The target is an acyl-CoA thioesterase from Verrucomicrobiota: MEQRVAAGSLGAYPAHEKTLLIRPEHLNQRGTLFGGYMMQWADDLAFTAASLTFPKANFVTRRVEAFDFSSPVQNGDIVKLRARVAKLGNTSTAVEVVCVNARTDTLVFSTTAIMVHLDPDGQKAPVPQ

The starting design is an 82-residue minibinder: SELEEEARDLVEDGVFVRHLLARFNGFPDDDSTFEVRIRFDGEHEIVFEVTKDGDLYVTLKDEDGEEERYRYTIDRERLRRR

Backbone model:
């Protein structure tokens, strides 16, 4: 039986963070965080986390799983995004992204981005380590 | 409906569309797509899929699981000159 190791103790991949001020252009007509900015921020940070964790890889984003919004944000809120590789597959890696309100620690959204490594011919290939 | 209005806002949003376009250039050489899913109210979902041919498919899913799917042609000249 394989020895279990807690995610945050020995085998955790490094986290990467970004802190952002919410401005009026970031909110839709319903006063919630606009999906375009949310997707851009989460995907860019996931790419950063994956690329720095596996620096020889050439990643592309294959999929960003459904965002689940847990609480609203308003103009002037400060949010903190944290991204970390959660799982390494053969040709892919899953990067967890969490966004919290920096003042209240309330969860704003979470998602998982699936990154795929491509060789120089543009084909899926095992993630180099 | 509100779902259709939100989808139209996202399609017309320069930040969102520009990000989608930047990503499809790195797609594998197969028929896979770049996909983004956005869930509202825990029950409504909008799925965006960009193909290698530059098509954007938008699928609206309501709380009953019924889907409507739309196809857009992306005007690369206006979105690529940033």
């Amino acid at each position: 039986m394989e020895q279990r190791v807690a995610a945050g103790s020995l085998g955790a991949y490094p986290a990467h963070e970004k802190t952002l001020l919410i401005r009026p252009e970031h909110l839709n007509q319903r006063g919630t965080l606009f999906g375009g900015y949310m997707m851009q921020w989460a995907d860019d940070l996931a790419f950063t986390a994956a690329s720095l964790t596996f620096p020889k890889a050439n990643f592309v984003t294959r999929r960003v799983e459904a965002f689940d919004f847990s609480s609203p944000v308003q103009n002037g809120d400060i949010v903190k995004l944290r991204a970390r590789v959660a799982k390494l597959g053969n040709t892919s890696t899953a990067v967890e992204v969490v966004c919290v309100n920096a003042r209240t620690d309330t969860l704003v959204f979470s998602t998982t981005a699936i990154m795929v490594h491509l060789d120089p011919d543009g084909q899926k290939a095992p993630v180099p380590q | 409906s509100e779902l259709e209005e939100e989808a139209r806002d996202l399609v017309e949003d320069g930040v969102f569309v520009r990000h989608l376009l930047a990503r499809f250039n790195g797609f594998p050489d197969d028929d896979s797509t770049f996909e983004v899913r956005i869930r509202f109210d825990g029950e409504h979902e909008i799925v965006f899929e960009v193909t290698k041919d530059g098509d954007l498919y938008v699928t609206l899913k309501d709380e009953d699981g019924e889907e409507e799917r739309y196809r857009y042609t992306i005007d690369r000249e206006r979105l690529r000159r940033r």

The site on the target has a helical part (Gly35, Gly36, Met38, Met39, Gln40 and Asp43) and a stretch of strand running from Val60 to Asp68. Strand residue Leu118 and the loop residues Arg30, Phe34, Ser70 and Gly122 to Lys124 complete it.

All structures and binding changes here are computed predictions, and none is measured. Mutations are always in the binder, and each mutant is built on and compared with the baseline, the best design so far. The first baseline is the starting design, which cannot be placed on the target with confidence.

Had the binder carried Arg23Glu + Phe40Ile, would it hold the target more firmly?

Prediction: No, about as firmly as before. In the mutant, Ile40 on the binder's first strand rests against target Phe34, while Glu23 on its second helix lies near target Asp43 and Asp44. Like charges should repel, but a baseline without a settled pose may have little to lose. Neither mutation is kept.

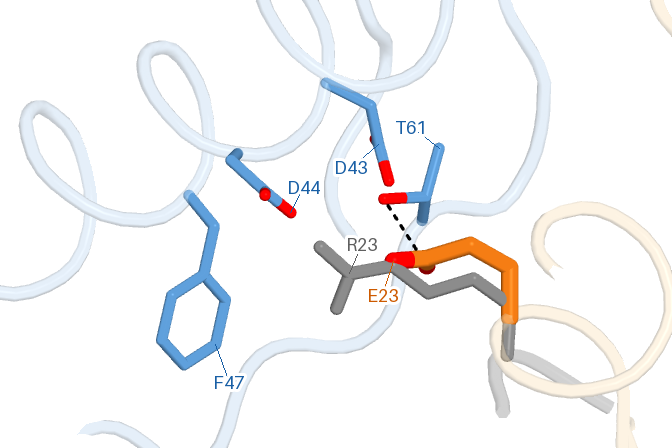
Arg23Glu near target Asp43 and Asp44, with the old side chain gray, the new one orange and target residues blue. The close-ups each come from a single predicted structure, whose polar contacts are dashed; only those that persist from model to model count as bonds in the text.

If we introduce Asp13Glu + Glu45Gln, should we expect the binder to improve?

Prediction: No, expect no meaningful change. Glu13, in a binder loop, hydrogen-bonds to the backbone of target Gly36, and Gln45 on the second strand finds no lasting partner. Lengthening the acid apparently does too little to anchor the binder, and the baseline stays.

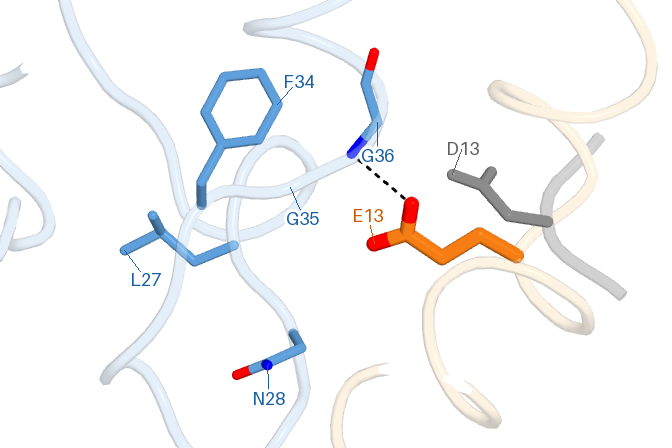
Asp13Glu with target Phe34, Gly35 and Gly36.

Does Val15Ile + Gly26Thr do anything to binding at all?

Prediction: Not really, it is neutral. Both positions are on the binder's second helix. Ile15 lies against target Gly36 and Tyr37, while Thr26 only grazes target Val60 and Leu118. The added bulk brings no evident benefit and is dropped.

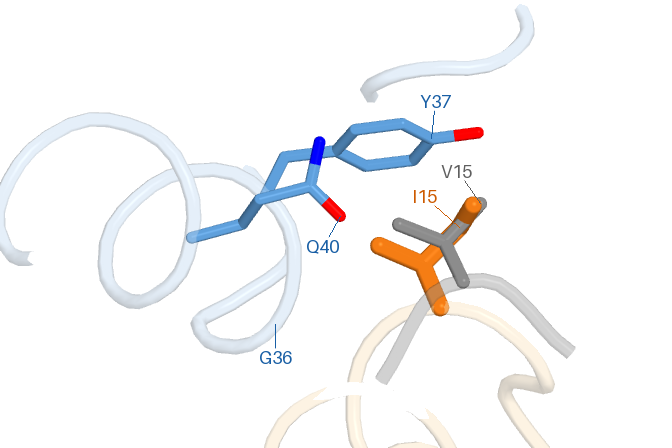
Val15Ile with target Gly36, Tyr37 and Gln40.

With Leu10Val + Arg37Lys, would the binder grip more firmly?

Prediction: No, about as firmly as before. Val10 on the first helix hardly reaches target Gly36. Lys37 on the first strand sits against target Ala66 and pairs its backbone with that of target Phe67, a kind of bond that needs no particular side chain. The starting design remains the baseline.

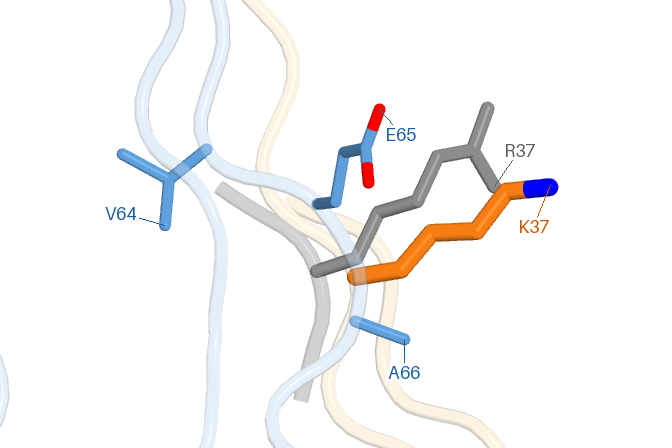
Arg37Lys beside target Val64, Glu65 and Ala66.

Should we expect His19Phe to improve the binder?

Prediction: Yes, improvement is expected. Where the baseline has no reliable placement, the mutant sets Phe19, on the second helix, against target Gln40 and Asp43. Phenylalanine keeps a flat ring but lacks histidine's polar nitrogens, so it is probably easier to bury against the target's helix. As a lone mutation it earns the credit, and it enters the baseline.

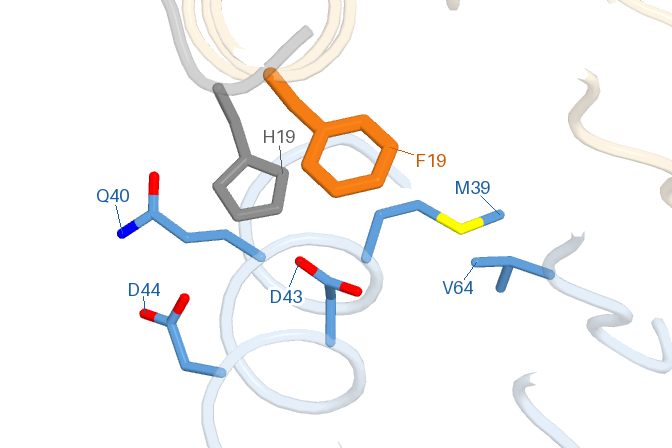
His19Phe with target Met39, Gln40 and Asp43.

Does Arg18Glu + Thr33Val affect binding at all?

Prediction: Not appreciably. Position 18 on the second helix makes no steady contact with either charge. On the first strand, Val33 keeps the backbone hydrogen bond that Thr33 makes to target Arg62, suggesting that the hydroxyl is dispensable. New contacts elsewhere, including a salt bridge from binder Arg39 to target Asp68, bring no net gain, and the pair is set aside.

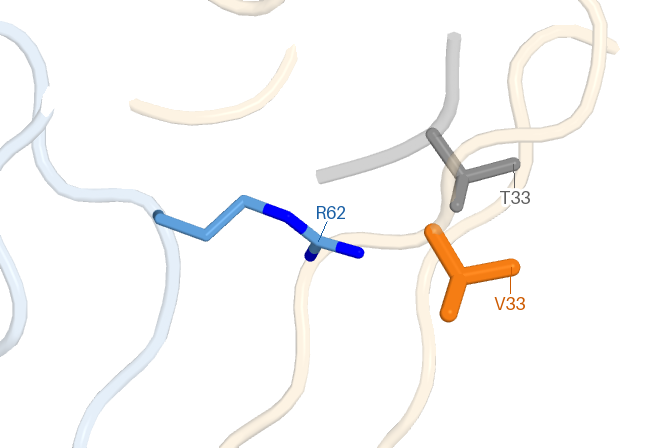
Thr33Val beside target Arg62.

Had the binder carried Leu10Gln + Phe40Arg, would it hold on more firmly?

Prediction: No, less firmly. In the baseline, binder Leu10 rests on target Gly35 and binder Phe40 on target Phe34, whereas the mutant has no dependable pose. Both mutations bring polar groups to a largely nonpolar patch, where shedding water is likely to be costly. This mutant cannot apportion the blame, and both are discarded.

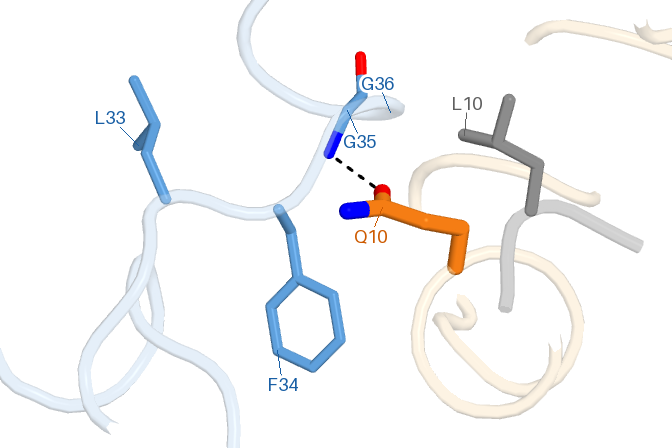
Leu10Gln with target Phe34, Gly35 and Gly36.

If we introduce Thr33Asp + Arg37Gln, should the binder improve?

Prediction: No, expect a decline. Binder Thr33 bonds through its backbone to target Arg62, and binder Arg37 lies along target Arg63 while pairing with the backbone of target Val64 and Ala66. With both replaced, the pose becomes uncertain. Aspartate suits a strand less well than threonine or valine, which may loosen the pairing, though losing the long arginine could also matter. The baseline stands.

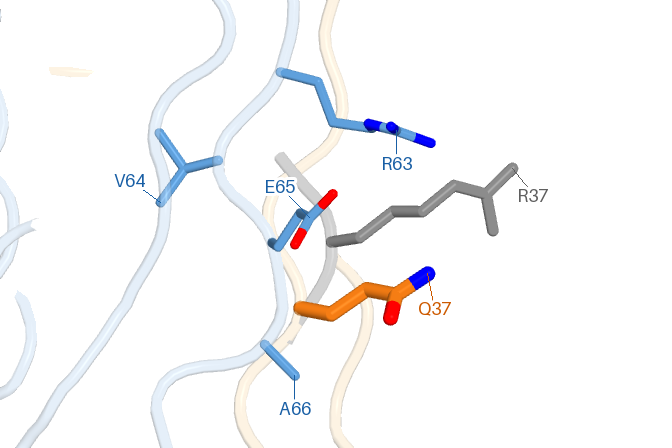
Arg37Gln alongside target Arg63 to Ala66.

Does Asp9Ala do anything to binding?

Prediction: Not really, it is neutral. Asp9 on the first helix forms a salt bridge with target Arg30, which alanine cannot replace. Meanwhile binder Glu6 comes against target Arg30, and binder Arg39 gains a salt bridge to target Asp68. Either these compensate or the original bridge is worth little. Asp9 stays.

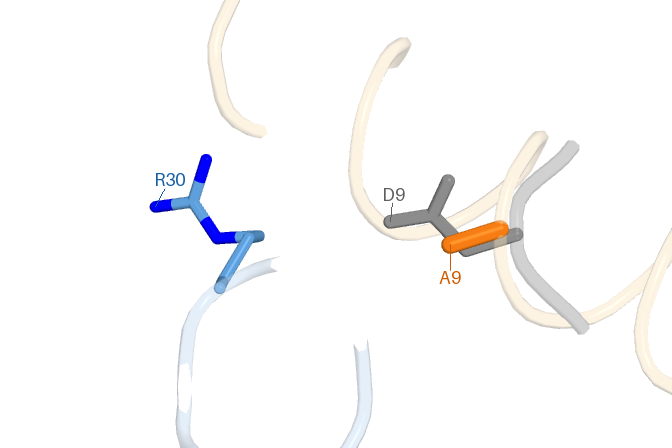
Asp9Ala near target Arg30.

Would Glu35Leu + Phe40Met give the binder a firmer hold?

Prediction: No, about the same hold. On the first strand, Glu35 only brushes the target, whereas Leu35 lies against target Arg63 and makes backbone hydrogen bonds with target Arg62 and Val64. Binder Phe27 also reaches target Val60, but Met40 gives up the contact that Phe40 has with target Phe34. Gains and losses may cancel, and the baseline is unchanged.

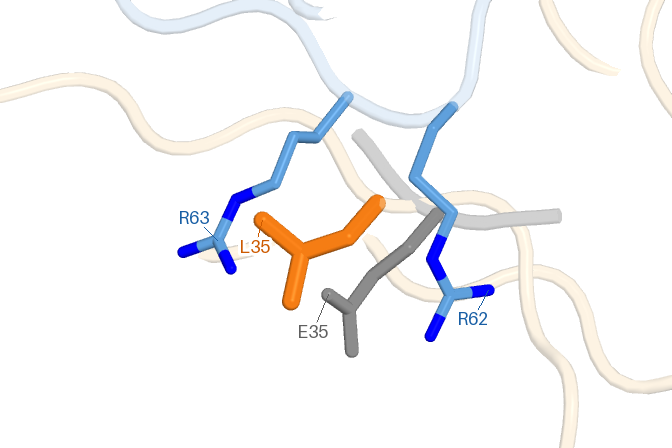
Glu35Leu with target Arg62 and Arg63.

If we introduce Pro28Ile + Ile38Tyr, should we expect an improvement?

Prediction: No, expect a decline. Pro28 in a binder loop touches target Leu118 and Gly122, and Ile38 on the first strand meets target Met39. The mutant can no longer be placed with confidence. The loop may need proline's rigidity, or tyrosine may be too large for the space isoleucine fills. Neither mutation goes forward.

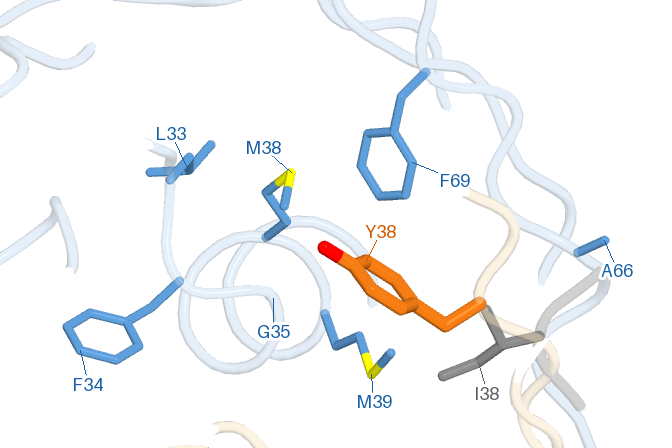
Ile38Tyr among target Phe34, Met38, Met39 and Phe69.

Does Val15Pro + Arg23Lys change binding at all?

Prediction: Yes, it strengthens it. Pro15 covers target Gly36 and Tyr37 just as valine does. Lys23 preserves the salt bridge to target Asp43 and adds a hydrogen bond to target Thr61, while binder Glu35 settles against target Arg63. Proline near the start of the second helix may steady its backbone, and lysine may fit better between its partners. Their shares are unknown, and both join the baseline.

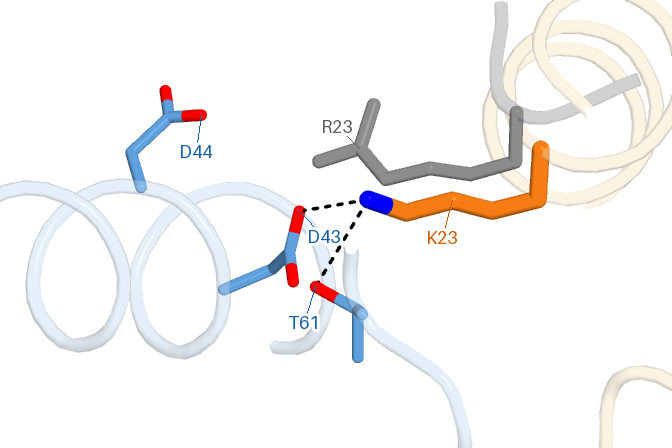
Arg23Lys with target Asp43, Asp44 and Thr61.

Had the binder carried Leu10Trp + Glu43Gly, would it hold the target more firmly?

Prediction: Yes, more firmly. Leu10 touches target Phe34 in this baseline, whereas Trp10 spreads over target Gly35 and Met39. Glycine leaves the target's backbone exposed, which plausibly suits a broad, flat ring. Binder Asp13 and Pro15 now meet target Phe34, and Asp13 bonds to the backbone of target Gly35, although binder Ile38 loses target Phe34 and Met39. Binder position 43, on the second strand, has no steady contact before or after, so tryptophan is the likelier cause. Both are carried forward.

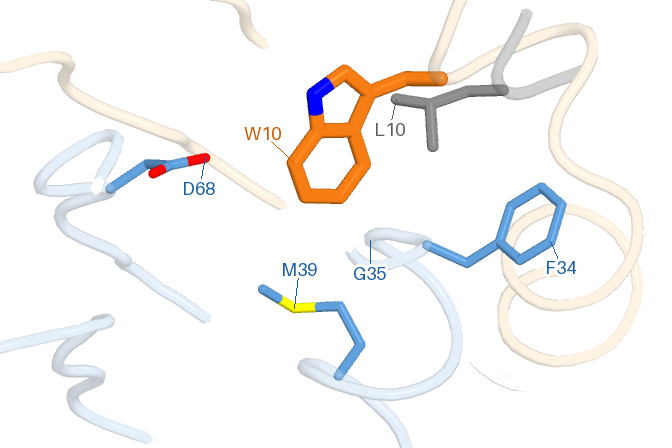
Leu10Trp with target Phe34, Gly35 and Met39.

Should we expect Gly14Leu to improve the binder?

Prediction: No, expect no meaningful change. At the start of the second helix, neither glycine nor leucine engages the target, so the added nonpolar surface presumably goes unused. Binder Trp10 picks up target Met38 without apparent benefit. Gly14 stays.

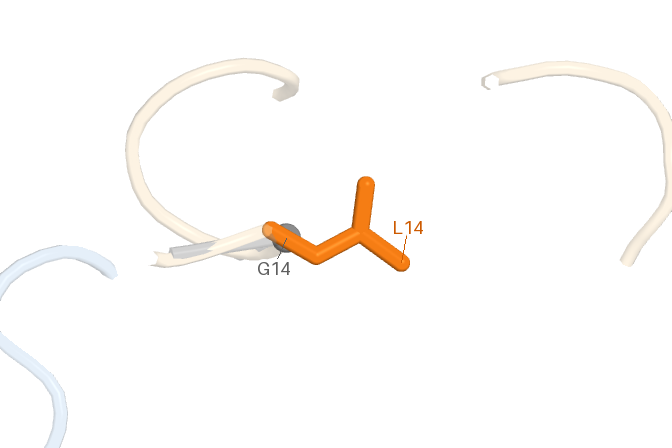
Gly14Leu, with no target residue near enough to draw.

Does Trp10His + Asp13Lys do anything to binding?

Prediction: Yes, it weakens it greatly. The pose shifts. His10 touches target Phe34 and Gly35 and hydrogen-bonds to the latter's backbone, but lacks tryptophan's reach to target Met39. Lys13 still lies on target Phe34 yet loses aspartate's hydrogen bonds to the backbone of target Gly35 and Gly36, probably because an amine cannot accept them as a carboxylate does. Binder Glu35 also unpairs from target Val64, and new bonds from binder Glu6 to target Asn28 and Arg30 do not make up the difference. Either mutation could dominate, and both are rejected.

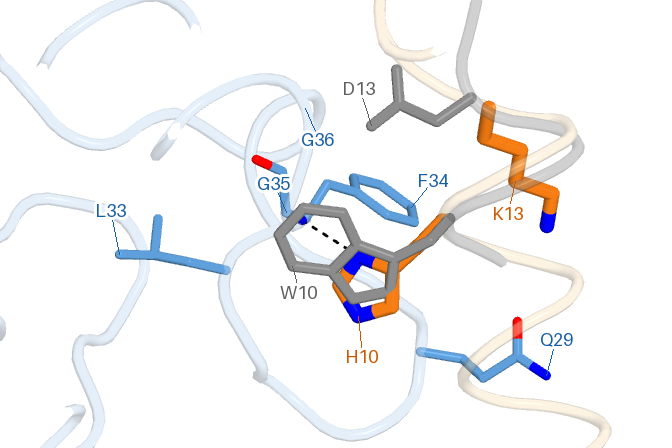
Trp10His + Asp13Lys near target Phe34, Gly35 and Gly36, with the old binder laid onto the new pose.

With Phe19Leu + Arg37Lys, would the binder hold on more firmly?

Prediction: No, far less firmly. Leu19 keeps target Met39 and Gln40 but loses the ring's contact with target Asp43. Lys37 retains backbone pairing with target Val64 and Ala66 and extends it to Phe67, while no longer lying against target Glu65 or near the like charge of target Arg63. Elsewhere, binder Trp10 loses target Met39, binder Pro15 loses target Phe34, and binder Arg39 loses its salt bridge to target Glu65. Given the earlier gain from His19Phe, the missing ring is the main suspect, though it is not tested alone. The baseline stands.

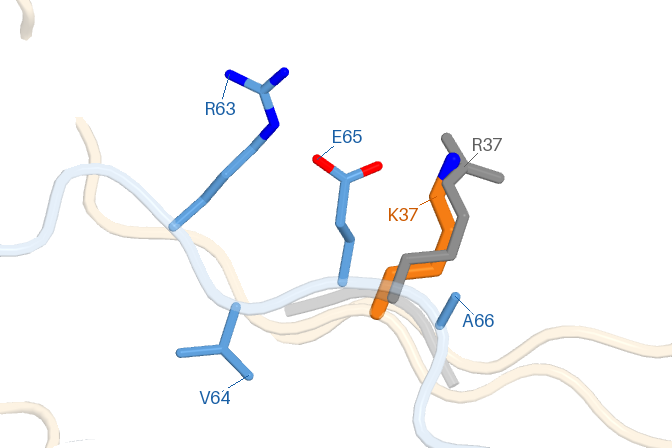
Arg37Lys alongside target Arg63, Val64, Glu65 and Ala66.

If we introduce Asp30Pro + Phe40Arg, should the binder improve?

Prediction: No, expect little change. Binder loop residue Asp30 only skims target Gln123 and Lys124, and Pro30 has no steady contact. Binder Phe40, now resting on target Asp68, becomes an arginine that grazes target Asp68 and Phe69. Binder Arg39 loses contacts along the target strand, while binder Trp10, Arg37 and Ile38 gain them with target Phe67. The pair is not kept, but its neutrality suggests that glutamine is the larger problem in Leu10Gln + Phe40Arg, although the baselines differ.

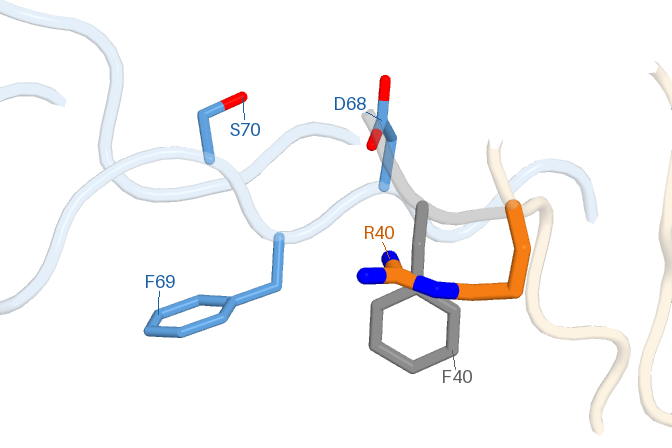
Phe40Arg with target Asp68, Phe69 and Ser70.

Does Gly26Glu + Phe27Leu affect binding at all?

Prediction: Yes, it strengthens it greatly. At the end of the second helix, Gly26 scarcely reaches target Val60, whereas Glu26 lies against it. Leu27 in the following loop keeps phenylalanine's contact with target Arg62. Binder Phe16 gains target Gly35 and binder Pro28 gains target Lys124, while binder Pro15 leaves target Phe34 and Tyr37 and binder Glu35 leaves target Arg63. Glutamate favors a helix more than glycine does, and leucine may let the loop seat differently, but these modest contact changes do not fully explain so large a gain. Both mutations enter the baseline, with the credit undivided.

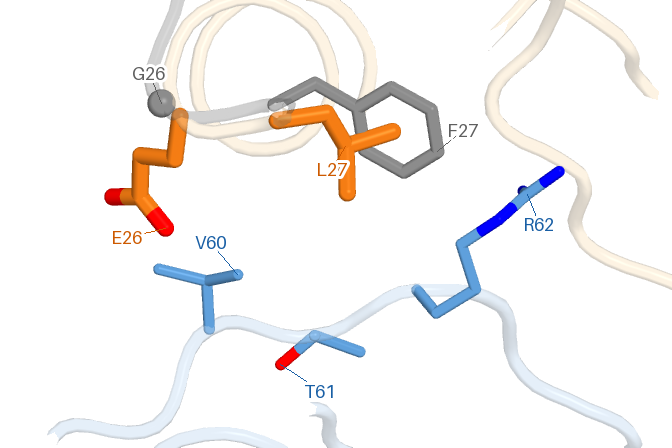
Gly26Glu + Phe27Leu with target Val60, Thr61 and Arg62.

Had the binder carried Gly14Leu + Asp75Glu, would it hold the target more firmly?

Prediction: No, about as firmly as before. Neither helix position 14 nor loop position 75 of the binder makes lasting contact with the target, before or after, which probably explains the indifference. Neither mutation is kept.

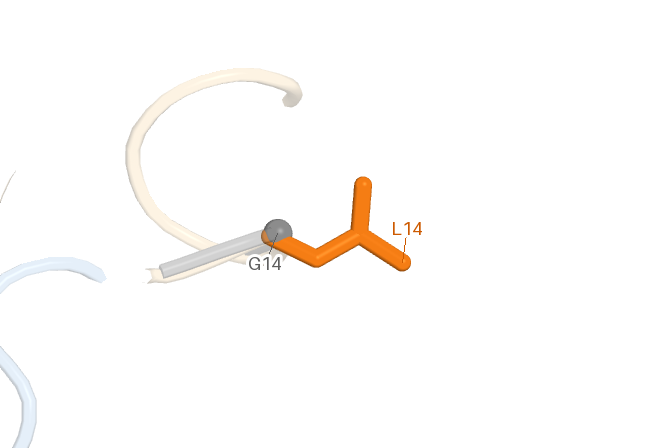
Gly14Leu, with no target residue within drawing distance.

The best design overall carries Leu10Trp + Val15Pro + His19Phe + Arg23Lys + Gly26Glu + Phe27Leu + Glu43Gly. It has a confidently modelled interface and is predicted to bind far better than the start.

Its sequence is: SELEEEARDWVEDGPFVRFLLAKFNELPDDDSTFEVRIRFDGGHEIVFEVTKDGDLYVTLKDEDGEEERYRYTIDRERLRRR

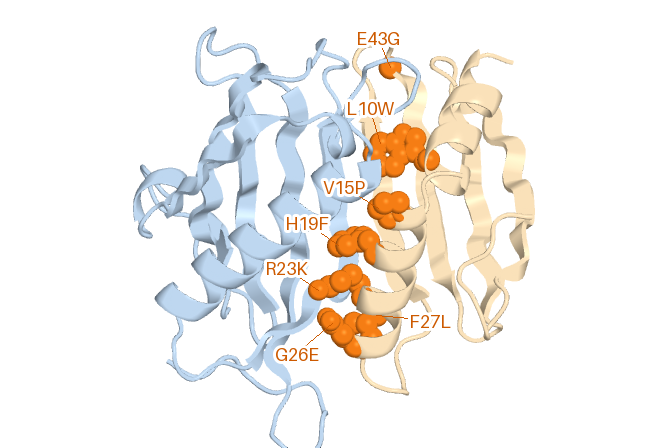
The final complex, with the target pale blue, the binder pale orange and the side chains that differ from the start as orange spheres.

Against the target's helical patch, the predictions favor large, mostly nonpolar rings: binder Phe19 over target Met39, Gln40 and Asp43, and binder Trp10 over target Gly35, Met38 and Met39, with binder Phe16 alongside. Only the benefit of Phe19 is isolated by a single mutation. Around these rings, the favored binder has Asp13 bonding to the backbone of target Gly35 and Gly36, a compact Pro15 on target Gly36, and a positive Lys23 opposite target Asp43.

Along the target's strand, the predictions favor backbone pairing, supplied by binder positions 33, 35, 37 and 39 from target Arg62 to Asp68, so side chains that suit a strand are the sensible choice there. At one end, they favor binder Glu26 and Leu27 together on target Val60 and Arg62. Nearby, binder Pro28 covers target Leu118 and Lys124, and binder Asp31 forms salt bridges with target Arg62 and Lys124.

The binder changes to avoid, each seen only within a pair, are a smaller polar residue at 10, lysine at 13, leucine at 19 with lysine at 37, aspartate at 33 with glutamine at 37, and isoleucine at 28 with tyrosine at 38. Little predicted binding is gained at positions without steady target contact, such as 14, 18, 45 and 75.